# Fitting an antibody to a DUF721 protein

Our target was a DUF721 domain-containing protein from Hydrocarboniphaga: MHDDAVSLIGTLRQQPHPLRDLIERAERISALDNALRQWTQEPWFQSIRLANIRGDTVVLFASNAAALVPLRYRQQELLSFLRDSLKLSCTRLETKVRLSVNRRFTRV

The starting binder was an antibody Fv, numbered sequentially along each chain: VH: QVQLVQSGAEVKKPGESVKVSCKASGYTFEFYPIHWVRQAPGQGLEWMGWIIVAFGATQYNEKFKGRVTITADKSTSTAYMELSSLRSEDTAVYYCARFGDSEQYWGQGTTVTVSS VL: DIQMTQSPSSLSASVGDRVTITCKASQNLSGGVAWYQQKPGKAPKLLISSESPQTSGVPSRFSGSGSGTDFTLTISSLQPEDFATYFCQQLMSYDYTFGQGTKVEIK

The two are predicted to dock like this:
């Protein structure tokens, strides 16, 4: 079986404006999530993923509620990283606990 | 197999620039940042910076501010580190690396010698 | 900036010895440190991230411990392949700060 998922993504990128815009936003969120991975290597941060950006608010998912404690203590440091290193215009973090915050499917 | 292969050794004079390449294979280049770390003879490791390949977004060690430029070419899966205004204390082995949650991959190192 | 200070800078030991290397951070590190092994002419190799071996190939004689500002790498029974330089690395910030290294030599 060939990789129909990769072929579909390629096809969607060549689509008219509305579908292309959706793909570009999803790719932007994924790239920002990968950049977010660089802020700290502490093990608790492996449970934190970027969900969305809404205006001045960065929305995070936490797959483990225990991660909320160190995140709260370092919240202003993370906001500074997002602004200074990732060039985001953000002033707030919103964090939601999700039962399963998975890595993206596929890969190579 | 994930592999990072660096360009060969360089000999430079003070004031010149050096550009080291790091060609990646065995994975999707855009998904992982590339880091640059150097090691002067007999010394410890010194982080120089990283690039998020997907956007070209970079972060640099303040010590090298204004002298280091890290870039990437997605079409050739190659990252570059350029260090300008070289000084004798820039003599070191320069490594590229892909750091991850559980695995790290390092290039073989590139020796840069800066001498008068 | 987080500063990492290792001690000792070098030590001499015999095969079978218990070796302890320490790493002190300039501020509390809630997530611990990583430890690397480097042999001459080779890139560093990650041994331990926090207190766990990072790869399945790391022998059980290597262990990491510590909290706050003080961290220790222990080699319980030194083997011939363990003569190398060891580095700690703080895991807290993105700026990848390493200790200056500890060289373990044959006595």

The site centred on a target helix and the loop after it, T40 to E42. The heavy chain lay along the helix from target A31 to Q38, while the light chain hydrogen-bonded to the loop and rested against target W39 and F81. Every structure and binding effect here was computed, not measured.

## Round 1

Heavy-chain P33G and light-chain L91H were assessed together, and the verdict was a large predicted loss. The proline had rested on target Q38 and the leucine on target Q41. The variant could not be placed reliably. Glycine may have loosened its loop, or histidine fitted poorly. The starting sequence remained the working design.

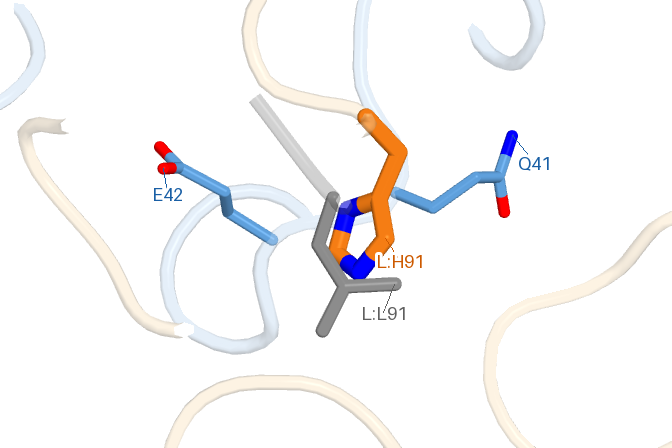
Light-chain L91H is shown near target Q41 and E42, with the old side chain gray, the new one orange and target residues blue. Here and below, any dashes link polar atoms that lie close in one sampled model; the text goes by what most predictions agree on, which may be fewer bonds.

## Round 2

With heavy-chain G26I and F31N and light-chain Y96H, the complex was predicted to hold far less tightly than the working design. The glycine had made no lasting contact, but the phenylalanine's backbone had hydrogen-bonded to target N34, and the tyrosine to target Q41. No dependable structure emerged to explain the loss, and all three were dropped.

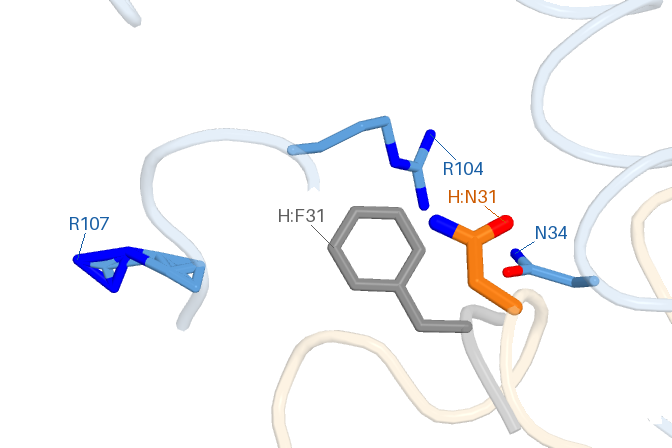
Heavy-chain F31N is laid onto the earlier pose, near target N34, R104 and R107.

## Round 3

Modelled with heavy-chain P33L and light-chain S30R and G31Q, the antibody seemed a much weaker binder and was discarded. The proline had met target Q38, and both light-chain residues had hydrogen-bonded to target E42. Each replacement was larger, so crowding was plausible, though the new arrangement was uncertain.

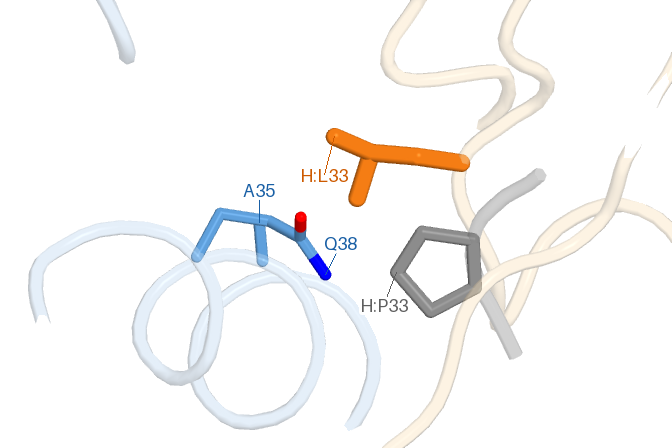
Heavy-chain P33L appears beside target A35 and Q38.

## Round 4

For heavy-chain T28V and D101N with light-chain M92N, the computed verdict was a large loss, and none was kept. The threonine had only grazed the target's tail, the aspartate had leaned on target Q46, and the methionine's backbone had bonded to target T40 and R74. Without a trustworthy pose, the cause stayed open.

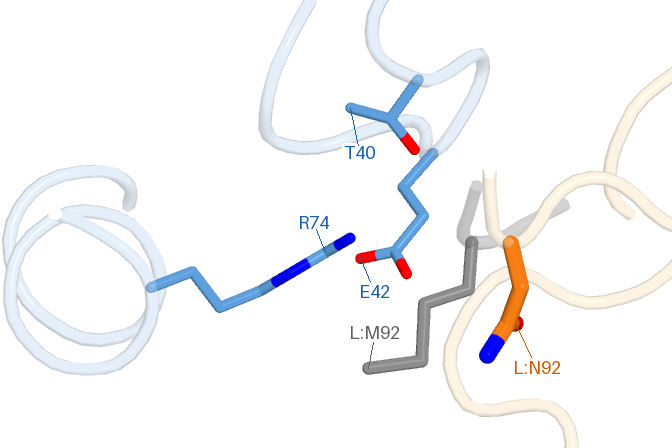
Light-chain M92N appears with target T40, E42 and R74.

## Round 5

The complex carrying heavy-chain G100Y and D101V was predicted to be tighter than the working design. Where glycine had made no lasting contact, tyrosine lay against target R37. Valine gave up the aspartate's contact with target Q46 and made a backbone hydrogen bond to target Q41.

An aromatic ring offers arginine a broad surface, which may have helped. However, the pose also shifted and several light-chain hydrogen bonds changed, so neither substitution could take sole credit. Both entered the working design.

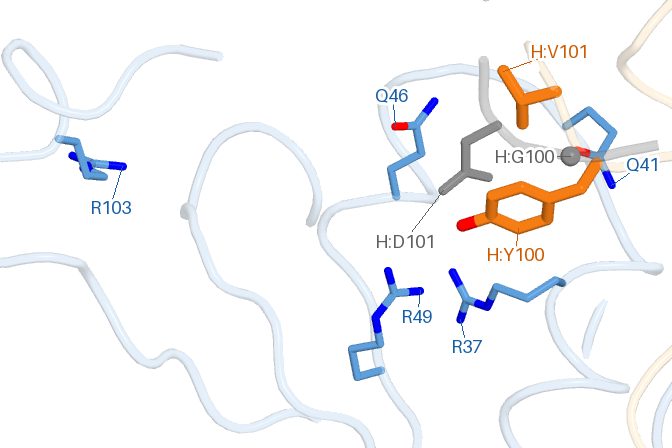
Heavy-chain D101V and G100Y appear with target R37, Q41, Q46, R49 and R103.

## Round 6

The variant with heavy-chain Y100R and light-chain G31E and Y94R looked far weaker when modelled, and was dropped. The heavy-chain tyrosine had covered target R37, the glycine's backbone had bonded to target E42, and the light-chain tyrosine had met target W39 and F81. No reliable pose resulted. Repulsion was one possibility, with arginine introduced near arginine and glutamate near glutamate.

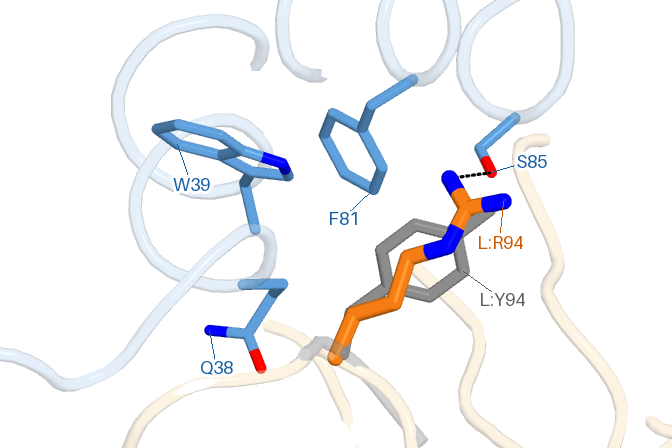
Light-chain Y94R is shown among target Q38, W39, F81 and S85.

## Round 7

Heavy-chain I52L was assessed alone, and the predicted verdict was neutral. Leucine kept the contact with target A35 and also reached target L86. Either hydrophobic shape apparently served, and isoleucine stayed.

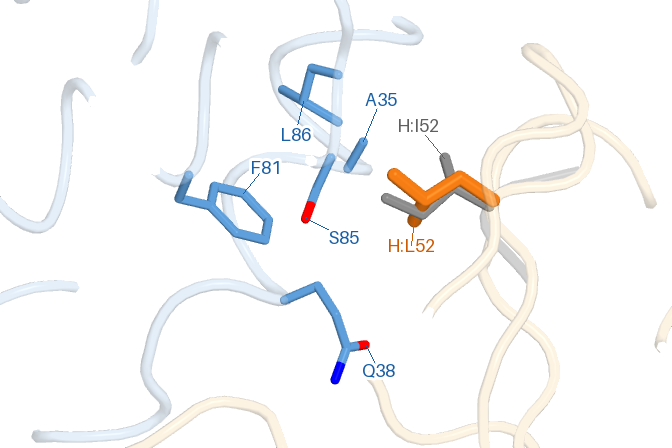
Heavy-chain I52L appears with target A35, Q38, F81, S85 and L86.

## Round 8

With light-chain L91T and S93I, the complex was expected to bind less tightly, and neither was retained. Threonine still met target Q41 but lacked the leucine's backbone bond to target T40, and light-chain Y96 lost its hold on that residue too. Isoleucine, like serine, only skimmed target W39 and E77. The looser grip around target T40 was a plausible cause.

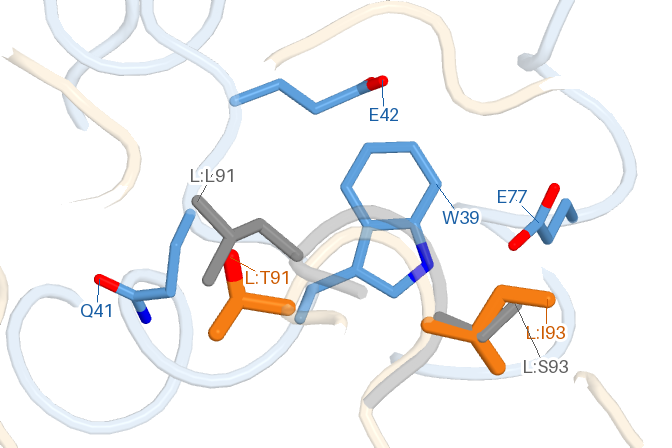
Light-chain L91T and S93I appear with target W39, Q41, E42 and E77.

## Round 9

The heavy-chain V101I variant, modelled on the target, seemed no different as a binder. It preserved the backbone bond to target Q41, and the longer side chain reached target Q46 without evident benefit. Valine stayed.

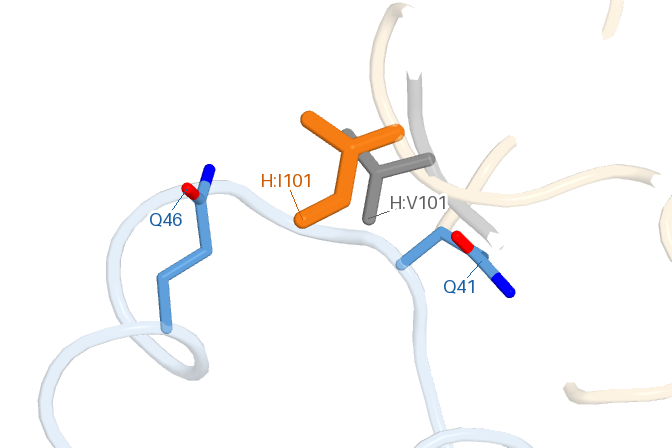
Heavy-chain V101I is shown beside target Q41 and Q46.

## Round 10

Light-chain S30H and L91H came next, and the verdict was a predicted loss. Serine had hydrogen-bonded to target E42, and leucine had engaged target T40 and Q41. The histidine rings may have suited this loop poorly, but their placement was unresolved. Both were dropped.

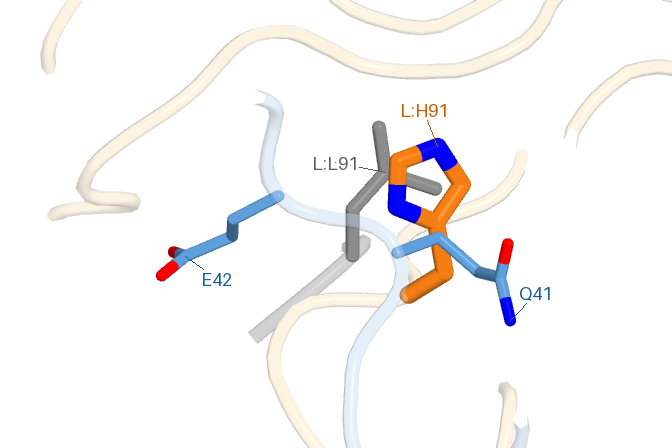
Light-chain L91H appears near target Q41 and E42.

## Round 11

The heavy-chain F31W complex was computed to be about as tight as the working design. Both rings merely brushed target N34, so the larger one seemingly had little to grip. Heavy-chain Y32 gained a hydrogen bond to the backbone of target R107, to no clear advantage. Phenylalanine stayed.

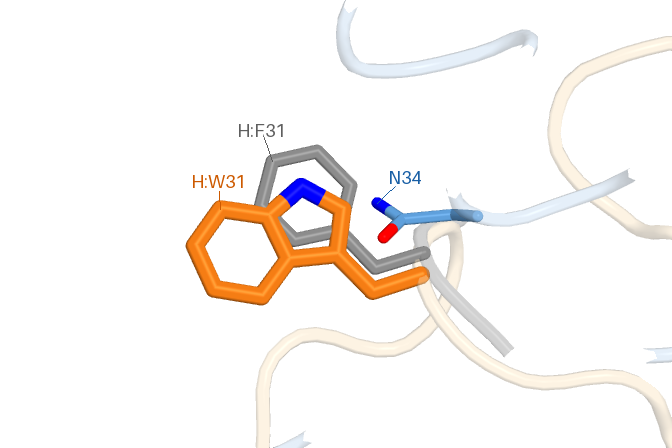
Heavy-chain F31W appears near target N34, with the old binder laid onto the new pose.

## Round 12

Modelled together, heavy-chain F31Y and V101I left binding seemingly unchanged. Tyrosine grazed target N34 as phenylalanine had, while isoleucine again kept the backbone bond to target Q41 and added contact with target Q46. Neither was adopted.

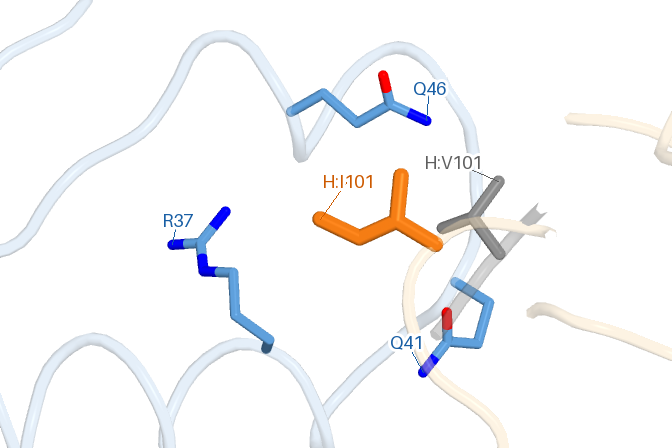
Heavy-chain V101I is shown with target R37, Q41 and Q46.

## Round 13

For heavy-chain E103D, the verdict was a predicted gain, and it joined the working design. The side chain became shorter but kept its charge. Neither version touched the target consistently, so the contacts did not explain the improvement.

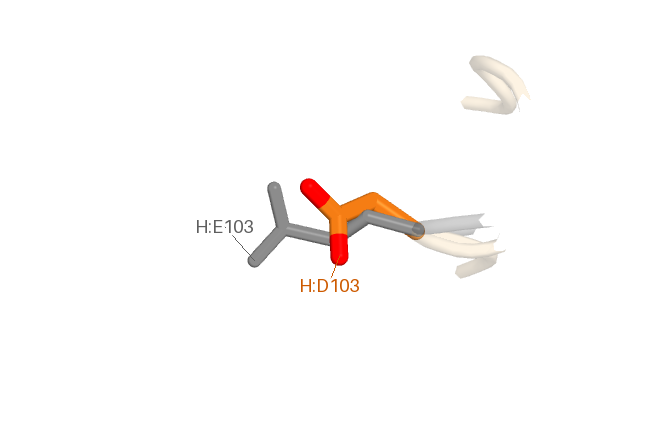
Heavy-chain E103D is shown with no target residue close enough to draw.

## Round 14

With heavy-chain F31L and A57I and light-chain M92Y, the complex was predicted to bind more tightly. Where phenylalanine had only brushed target N34, leucine bonded to it through the backbone and nestled against target A31. Alanine had scarcely reached target S85, whereas isoleucine lay against target K87, whose long hydrocarbon stem can suit a hydrophobic partner.

The tyrosine kept methionine's backbone bonds to target T40 and R74. It traded packing on target E42 for E77, and added hydrogen bonds to target R74 and E77. Any of these changes could have contributed, and all three substitutions were carried forward.

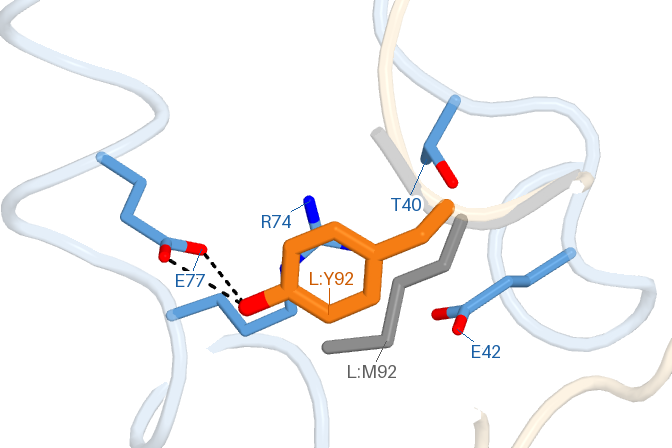
Light-chain M92Y appears among target T40, E42, R74 and E77.

## Round 15

The variant with light-chain Y92F and Y94A seemed about as good a binder in the model. Phenylalanine lost the side-chain hydrogen bonds to target R74 and E77 but still rested on that arginine. Alanine still met target W39 and F81, and both positions retained their backbone bonds. Those may have mattered more than the tyrosine side chains, although new contacts elsewhere could have compensated. Both tyrosines stayed.

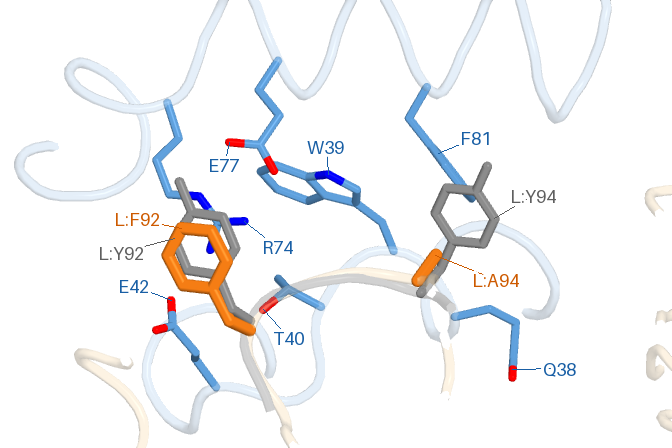
Light-chain Y92F and Y94A appear with target Q38, W39, T40, E42, R74, E77 and F81.

## Round 16

Heavy-chain F55L was assessed alone, and the computed verdict was a loss. Phenylalanine had spanned target R28, A31 and L32, while leucine reached only the last. The broad ring apparently covered neighbouring helical turns better, and it was retained.

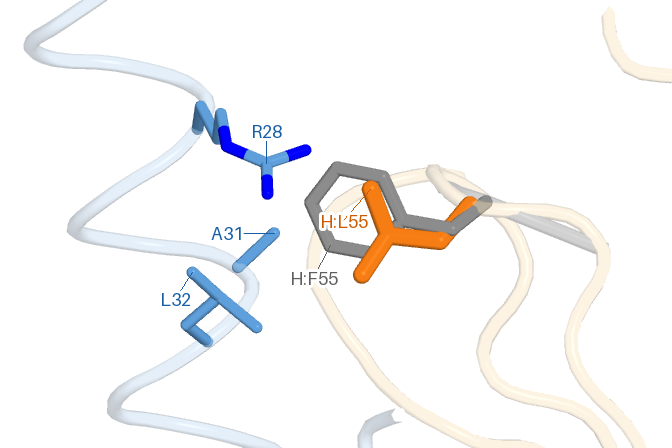
Heavy-chain F55L is shown beside target R28, A31 and L32.

## Round 17

The complex with heavy-chain P33V and F99L was predicted to be tighter, and both entered the working design. Valine kept proline's contacts with target A35 and Q38, and leucine kept the backbone bond to target Q38.

The differences lay nearby. Heavy-chain Y100 gained a hydrogen bond to the backbone of target N34 and contact with target Q38, and heavy-chain V101 settled against target Q41, though heavy-chain I52 left target L86. The pair may have helped the neighbouring residues sit better.

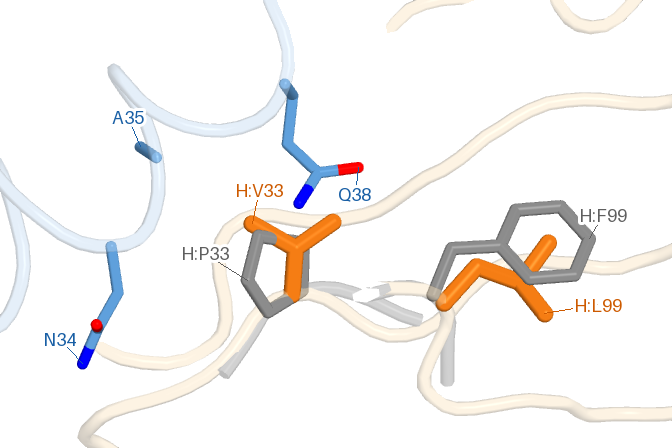
Heavy-chain P33V and F99L appear with target N34, A35 and Q38.

## Round 18

The light-chain Y96F variant, modelled in complex, seemed no different as a binder. Removing the hydroxyl cost a hydrogen bond to target Q41, but the ring still lay against that residue, suggesting that packing was enough. Tyrosine stayed.

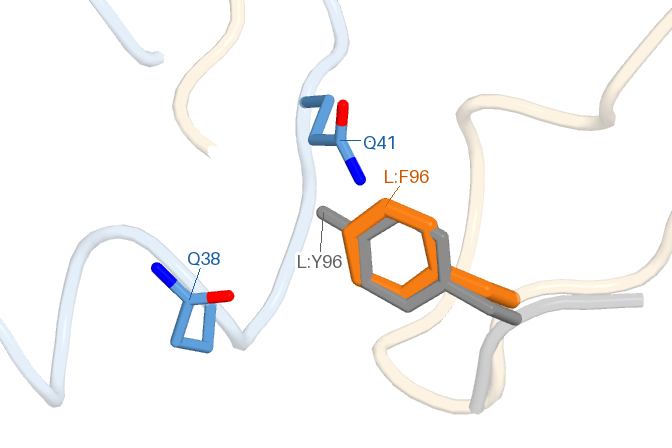
Light-chain Y96F is shown near target Q38 and Q41.

## The resulting design and its lessons

The best design overall was predicted to bind far better than the start: VH: QVQLVQSGAEVKKPGESVKVSCKASGYTFELYVIHWVRQAPGQGLEWMGWIIVAFGITQYNEKFKGRVTITADKSTSTAYMELSSLRSEDTAVYYCARLYVSDQYWGQGTTVTVSS VL: DIQMTQSPSSLSASVGDRVTITCKASQNLSGGVAWYQQKPGKAPKLLISSESPQTSGVPSRFSGSGSGTDFTLTISSLQPEDFATYFCQQLYSYDYTFGQGTKVEIK

It carried heavy-chain F31L, P33V, A57I, F99L, G100Y, D101V and E103D, together with light-chain M92Y.

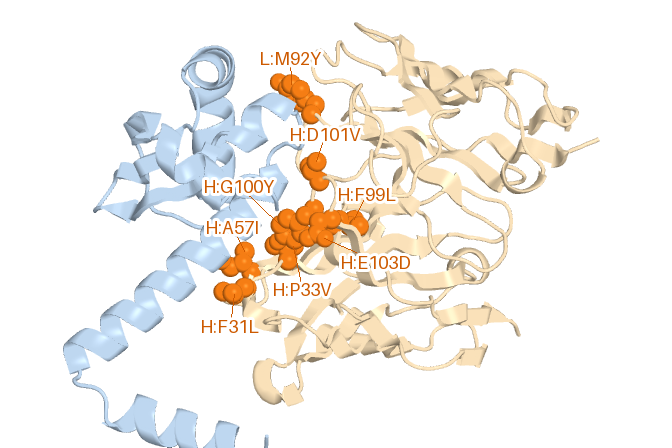
The whole final complex is shown with the target pale blue, the binder pale orange and side chains that differ from the start as orange spheres.

So what did this target want? Along its helix, the predictions favored a broad ring at heavy-chain 55, where leucine fell short. They also favored tyrosine at heavy-chain 100 and medium-sized aliphatic residues at heavy-chain 31, 33, 57, 99 and 101, although these all arrived in groups. Aspartate at heavy-chain 103 helped by itself, for no visible reason.

Around target W39 to E42, the favored designs preserved backbone hydrogen bonds from light-chain 91, 92 and 94. They had leucine at light-chain 91 and rings at light-chain 92 and 96, whose hydroxyls seemed dispensable.

The predictions discouraged combinations containing histidine or threonine at light-chain 91, bulkier residues at light-chain 30 and 31, glycine or leucine at heavy-chain 33, or charges facing like charges. Overall, they favored snug hydrophobic cover for the target's helix and an intact backbone grip on its loop.